Biochemist: Which surface does this antibody Fv cover on its target, a bacterial DUF4440 domain-containing protein?

Target: MNSDHDILTALNRDYINSVQTCDVKRFDEILAPDFYCSNPDRSLVDRAGFLKQTARPIAIRNLKAEDVLIRIIGDAAIIHARTSYVMPDGSAGGGRYTDVWAKIGGQWLAVSAHVTR

Starting Fv: VH: EVQLVESGGGLVQPGGSLRLSCAASGFTISTDRIHWVRQAPGKGLEWVAAILAEYDIIYYADSVKGRFTISADTSKNTAYLQMNSLRAEDTAVYYCSRYRLLRGADVWGQGTLVTVSS VL: DIQMTQSPSSLSASVGDRVTITCRASQDTHKPVAWYQQKPGKAPKLLIYSNDKLQSGVPSRFSGSRSGTDFTLTISSLQPEDFATYYCQQYGNSLGTFGQGTKVEIK

In silico complex, binder last:
Amino acid sequence: MNSDHDILTALNRDYINSVQTCDVKRFDEILAPDFYCSNPDRSLVDRAGFLKQTARPIAIRNLKAEDVLIRIIGDAAIIHARTSYVMPDGSAGGGRYTDVWAKIGGQWLAVSAHVTR
Amino acid sequence: EVQLVESGGGLVQPGGSLRLSCAASGFTISTDRIHWVRQAPGKGLEWVAAILAEYDIIYYADSVKGRFTISADTSKNTAYLQMNSLRAEDTAVYYCSRYRLLRGADVWGQGTLVTVSS
Amino acid sequence: DIQMTQSPSSLSASVGDRVTITCRASQDTHKPVAWYQQKPGKAPKLLIYSNDKLQSGVPSRFSGSRSGTDFTLTISSLQPEDFATYYCQQYGNSLGTFGQGTKVEIK
Repeated sequence: MNSDHDILTALNRDYINSVQTCDVKRFDEILAPDFYCSNPDRSLVDRAGFLKQTARPIAIRNLKAEDVLIRIIGDAAIIHARTSYVMPDGSAGGGRYTDVWAKIGGQWLAVSAHVTR
Repeated sequence: EVQLVESGGGLVQPGGSLRLSCAASGFTISTDRIHWVRQAPGKGLEWVAAILAEYDIIYYADSVKGRFTISADTSKNTAYLQMNSLRAEDTAVYYCSRYRLLRGADVWGQGTLVTVSS
Repeated sequence: DIQMTQSPSSLSASVGDRVTITCRASQDTHKPVAWYQQKPGKAPKLLIYSNDKLQSGVPSRFSGSRSGTDFTLTISSLQPEDFATYYCQQYGNSLGTFGQGTKVEIK
């Protein structure tokens, strides 16, 4: 039996990989029904809007999460991380995210994401 | 009142095609998932396919991949199952259900019988 | 690939008996289980979701629980209207896997 920390570590990896690969099906599996994402452009999108934006082709390469900190508070978890990637023009890019997960029915699901750049 | 009504079942020869409909009322199919589940005579329930219509997020059981196509027309609030290259083992009552991520399949239609026989 | 194995495949019981049906997942996916009741000629009916949550309108004699990869449906005092076939389903997003069913017959 994997610990909650191990589960959330794998889910965070899946989240980042799904952003890079535009994996709408994986997000359909890990996002809570009431999920919201605060985007770097100051927009707020709900689950459907997030899946729509994920479906669009992504131009960045080598997206990675670094300095990952997972804090488990009862049935809630907060994941802090720094991102790095390569822009279409070859220059380096990066940002930070803070994601909130909840354990619902024995399953960890993402309920909120906040992305800064 | 939330309802699902299947239609389009019938008798068809092996290798034939049939299109099932799942008409929803009392909710909007684009905000929930529609599943098709079948039950062969005297057998258990077998999940067949699922759709979240807003993005055409679609899943199939291995037993039907390449032969069945699930779709939806949100303007008619209706999901469809196009069944091609039918085989005798596809004989079953076909149910549609509303599937909620945290609730499972909480609404079911009455089922429509598909018989694949010479 | 997940298999859900129900036991027993059938049972006979008397009105008033406590009935227990078990569903075992072939591996721990951390996904929830639902339980359905199906009477002859009828569509399945949701009884339990999220392992142990009672669906609205379902009598309180029905309960569910989880221990690891073992999921249990219990009927605390069997009633005549409870004889039916019961199915578990591991769900959680898009892939639903049903158990093979347990037929409950009145002795």

Structural biologist: It covers helices around target D28 and A48, plus loop residues such as P33. Structures and effects on binding alike are computed, not measured. Numbering runs sequentially along each chain.

Biochemist: The first step swaps heavy L to S at position 52, Y to K at 55 and I to Y at 57. What happens?

Structural biologist: Predicted affinity is far lower. In CDR-H2, L52 grazes the target, Y55 lies against target A48, L51 and K52, and I57 against V24 and D28. The variant cannot be placed reliably, and no single swap can be blamed.

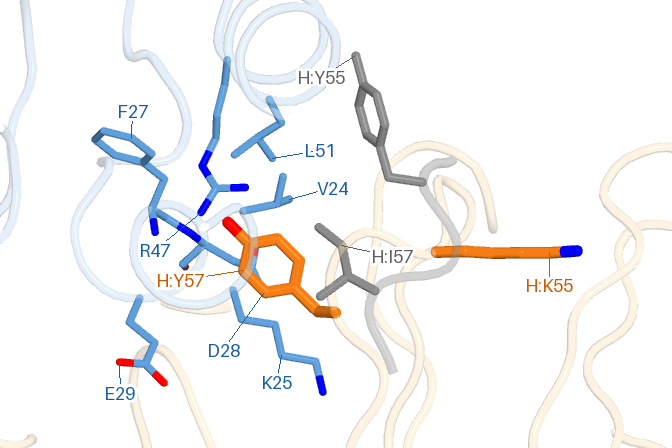
Heavy I to Y at 57 and Y to K at 55, overlaid on the earlier pose near target V24, D28 and L51, with old side chains gray, new orange and target blue. Throughout, dashed lines are the polar contacts of just the one model drawn; the text counts only contacts that most of the models share.

Biochemist: And light N to R at position 93?

Structural biologist: The modelled interface deteriorates sharply. N93, in CDR-L3, hydrogen-bonds to the backbone of target E29; with arginine, no dependable pose emerges.

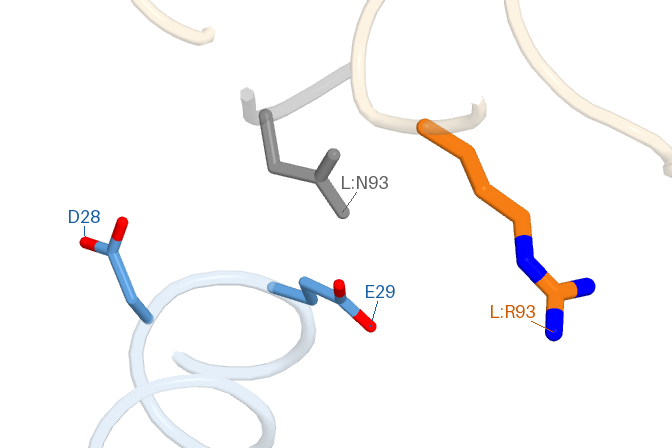
Light N to R at 93, overlaid on the earlier pose near target D28 and E29.

Biochemist: What about heavy Y to E at position 59, with light K to N at 31 and P to V at 32?

Structural biologist: That is computed to be very unfavorable. Heavy Y59 rests on target K25 and hydrogen-bonds to D28, while both light residues lie by target Q107. The new pose is uncertain, but glutamate might repel target D28.

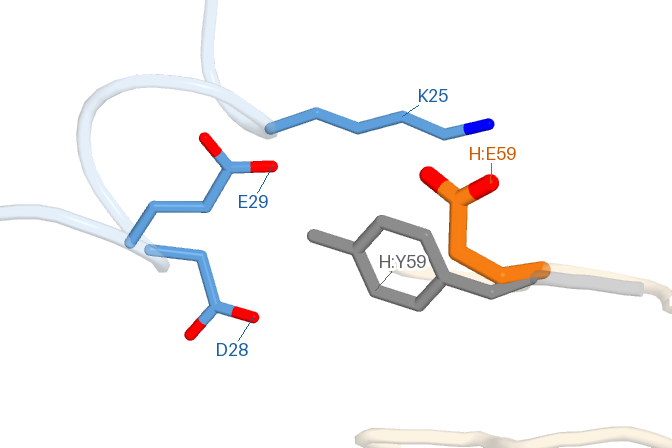
Heavy Y to E at 59, overlaid on the earlier pose near target K25, D28 and E29.

Biochemist: Heavy R to H at position 33, with A to S at 105?

Structural biologist: Predicted affinity is about the same, so the starting design stays. In CDR-H1, a hydrogen bond replaces the salt bridge to target D28, suggesting that a polar partner suffices. Heavy 105 makes no lasting contact either way.

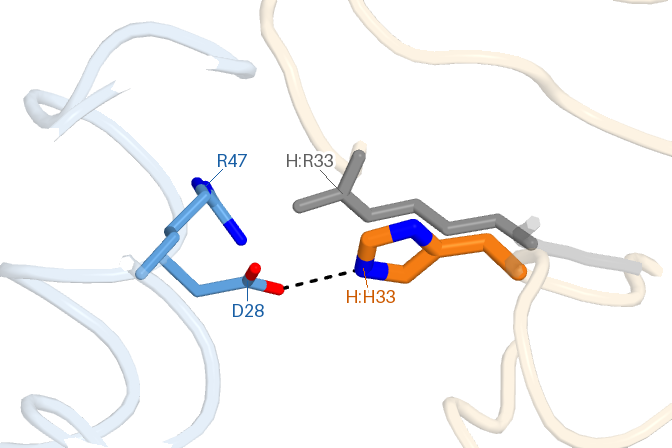
Heavy R to H at 33, beside target D28 and R47.

Biochemist: Heavy L to K at position 101?

Structural biologist: The modelled interface deteriorates badly. This CDR-H3 leucine makes a nonpolar contact with target P33, and the lysine variant has no trustworthy placement.

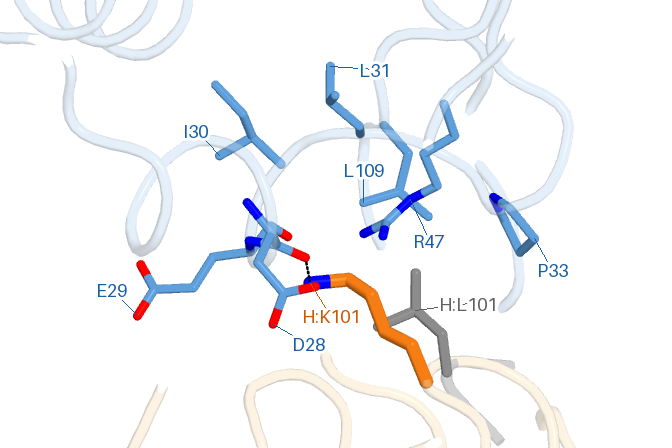
Heavy L to K at 101, near target E29, P33 and L109.

Biochemist: Suppose heavy Y to N at position 55 joins heavy L to K at 101 and light N to R at 93?

Structural biologist: Predicted affinity is far higher, making this the best design so far. Heavy N55 still touches target A48 and L51 and adds a hydrogen bond to the A48 backbone. Heavy K101 lies along target P33 and L109 and bonds to the backbone of D28 and E29, whose carbonyls suit its amine. Light R93 loses contact with target E29. Two of these swaps are unfavorable alone, so perhaps the smaller residue at heavy 55 lets the antibody settle differently, though that swap is never tested by itself.

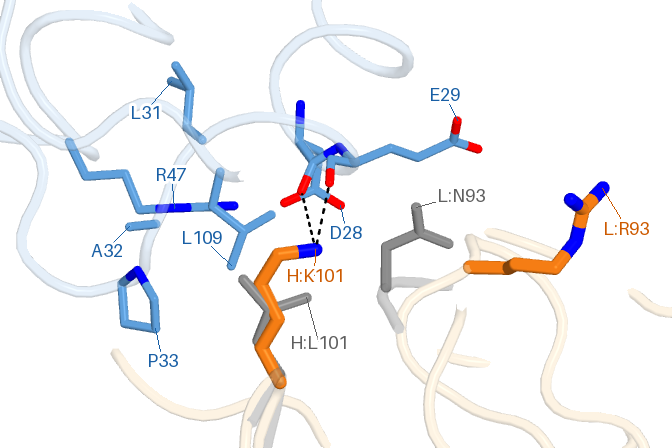
Heavy L to K at 101 and light N to R at 93, with target D28, E29, P33 and L109.

Biochemist: From there, heavy L to F at position 52 and light N to G at 51?

Structural biologist: The pair is computed to be strongly unfavorable. Heavy 52 only brushes target D28 and R47 either way, and light 51 loses a faint touch on target G105. Heavy K101 also loses its backbone hydrogen bonds, so the harm may be indirect.

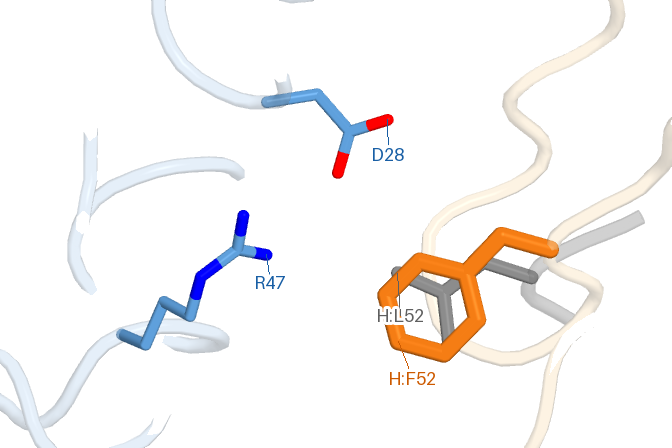
Heavy L to F at 52, near target D28 and R47.

Biochemist: How about heavy R to H at position 33 and N to Y at 55, with light L to S at 95?

Structural biologist: Predicted affinity is much lower, with no reliable pose. Light L95 has no steady contact and histidine is tolerated earlier, so suspicion falls on losing heavy N55 and its bond to target A48.

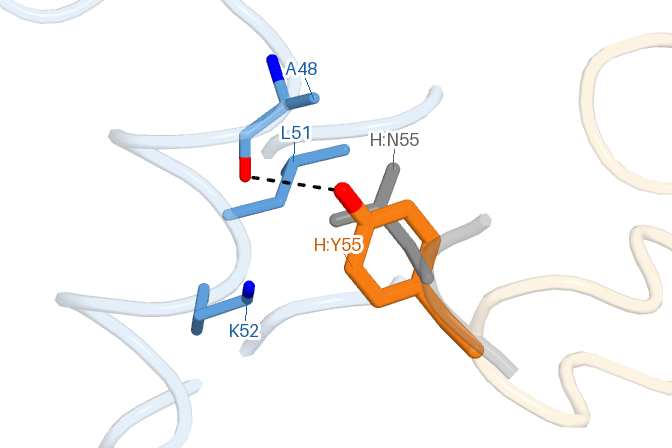
Heavy N to Y at 55, beside target A48, L51 and K52.

Biochemist: Heavy L to K at position 52, Y to E at 59 and K to Y at 101?

Structural biologist: The modelled interface deteriorates greatly, leaving the new contacts unknown. The swaps remove two side chains that hydrogen-bond to target D28 and may put a positive charge near target R47.

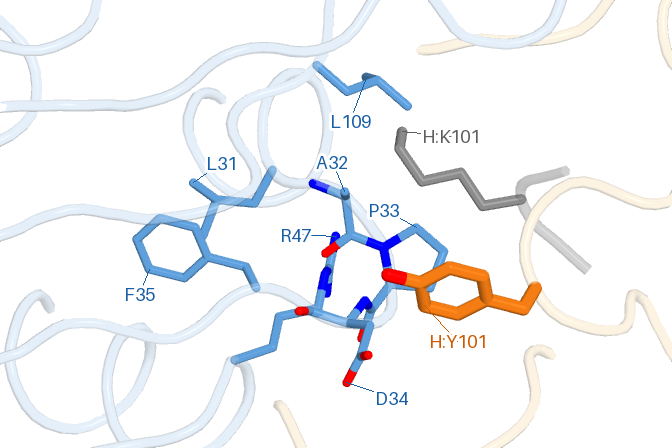
Heavy K to Y at 101, overlaid on the earlier pose near target P33, R47 and L109.

Biochemist: In CDR-L3, light S to V at position 94 and L to P at 95?

Structural biologist: The modelled interface improves, and both swaps carry forward. Valine gives up serine's hydrogen bond to target E29, and position 95 stays out of contact. Elsewhere, light K31 gains a bond to the E29 backbone and light S50 meets target G105. Proline may stiffen the loop, but the local contacts don't explain the gain.

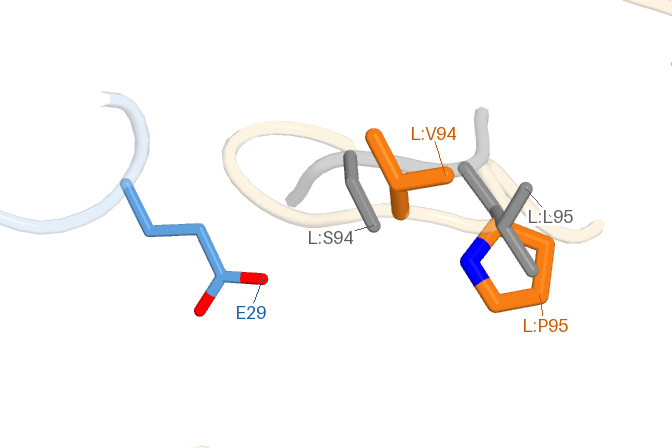
Light S to V at 94 and L to P at 95, near target E29.

Biochemist: Then light K to S at position 31?

Structural biologist: Predicted affinity is higher, and the swap is kept. Serine loses lysine's hydrogen bonds to target E29 and Q107. However, light D28, also in CDR-L1, now reaches target M1 and N2, so the shorter side chain may let the loop shift.

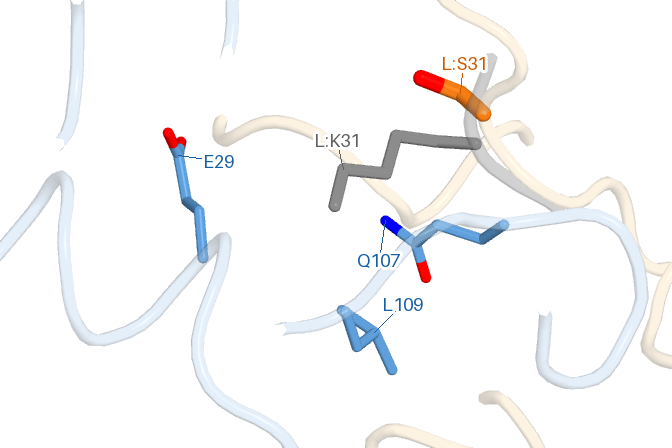
Light K to S at 31, with target E29, Q107 and L109.

Biochemist: Heavy K to F at position 101, with light H to Y at 30?

Structural biologist: This step is computed to be unfavorable. Light Y30 trades a bond to the target N2 backbone for broader contact with target K103, G106, Q107 and W108. Heavy F101 keeps none of lysine's contacts, which plausibly outweighs that gain.

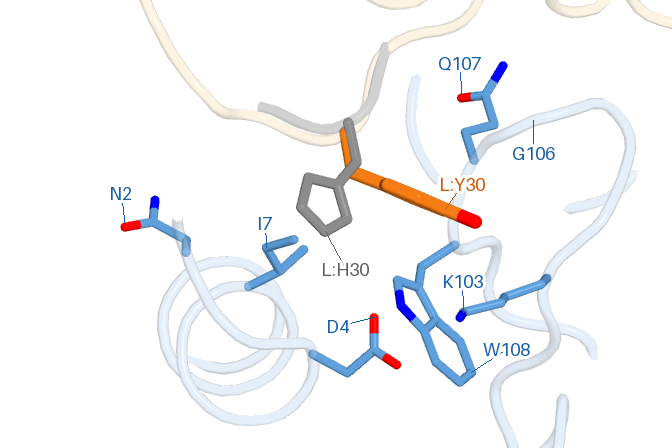
Light H to Y at 30, among target N2, I7, K103 and W108.

Biochemist: Light S to E at position 50, R to I at 93 and V to I at 94?

Structural biologist: Predicted affinity is far lower. In the best design so far, these residues meet target G105, R26 and E29 respectively. The variant's placement is too uncertain to reveal a cause.

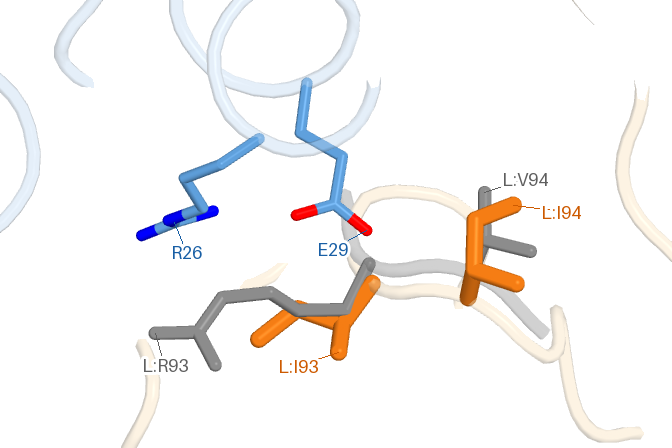
Light R to I at 93 and V to I at 94, overlaid on the earlier pose near target R26 and E29.

Biochemist: And heavy I to T at position 58?

Structural biologist: The modelled interface is about as good as before, so isoleucine stays. Heavy 58 loses its backbone hydrogen bond to target K25 while light V94 gains one, possibly compensating.

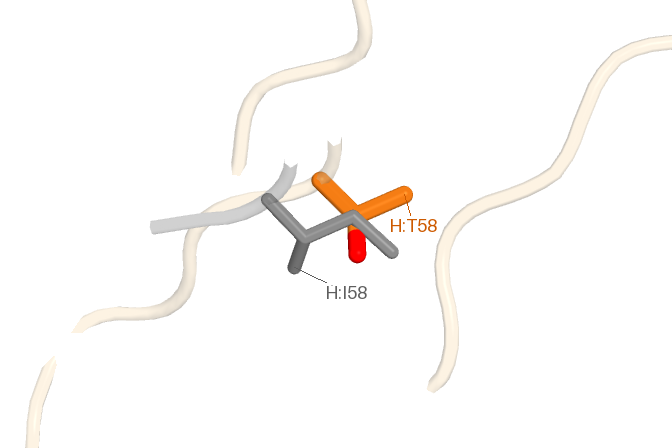
Heavy I to T at 58, with no target residue close enough to draw.

Biochemist: Which design comes out best overall?

Structural biologist: The one carrying heavy N55 and K101 with light S31, R93, V94 and P95. Its interface is confidently modelled, and its predicted affinity is far higher than at the start.

Final Fv: VH: EVQLVESGGGLVQPGGSLRLSCAASGFTISTDRIHWVRQAPGKGLEWVAAILAENDIIYYADSVKGRFTISADTSKNTAYLQMNSLRAEDTAVYYCSRYRKLRGADVWGQGTLVTVSS VL: DIQMTQSPSSLSASVGDRVTITCRASQDTHSPVAWYQQKPGKAPKLLIYSNDKLQSGVPSRFSGSRSGTDFTLTISSLQPEDFATYYCQQYGRVPGTFGQGTKVEIK

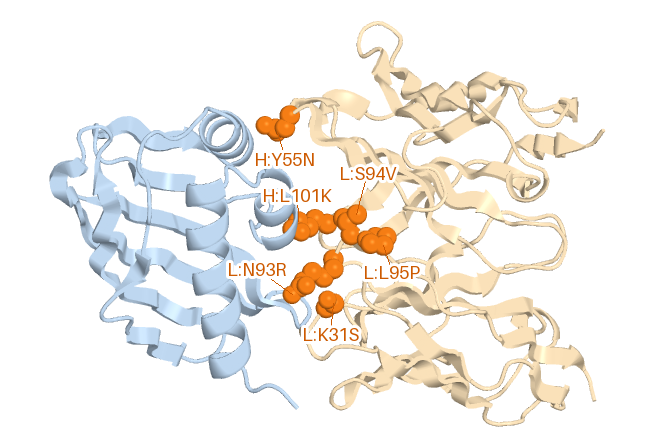
The final complex, target pale blue and binder pale orange, with changed side chains as orange spheres.

Biochemist: So what does this target want from a binder?

Structural biologist: The predictions favor hydrogen-bond donors around target D28, from heavy 33 and Y59, flanked by nonpolar contacts from heavy I57 on target V24 and heavy L102 on target P33 and I104. They favor asparagine at heavy 55 and lysine at heavy 101, both bonding to target backbone, as a set with light R93. In the light chain, they prefer a small serine at 31 and the valine-proline pair at 94 and 95. They disfavor heavy K101 or light R93 introduced alone and, judging only from combined swaps, an acid at heavy 59, an aromatic at heavy 101 or replacing heavy L52.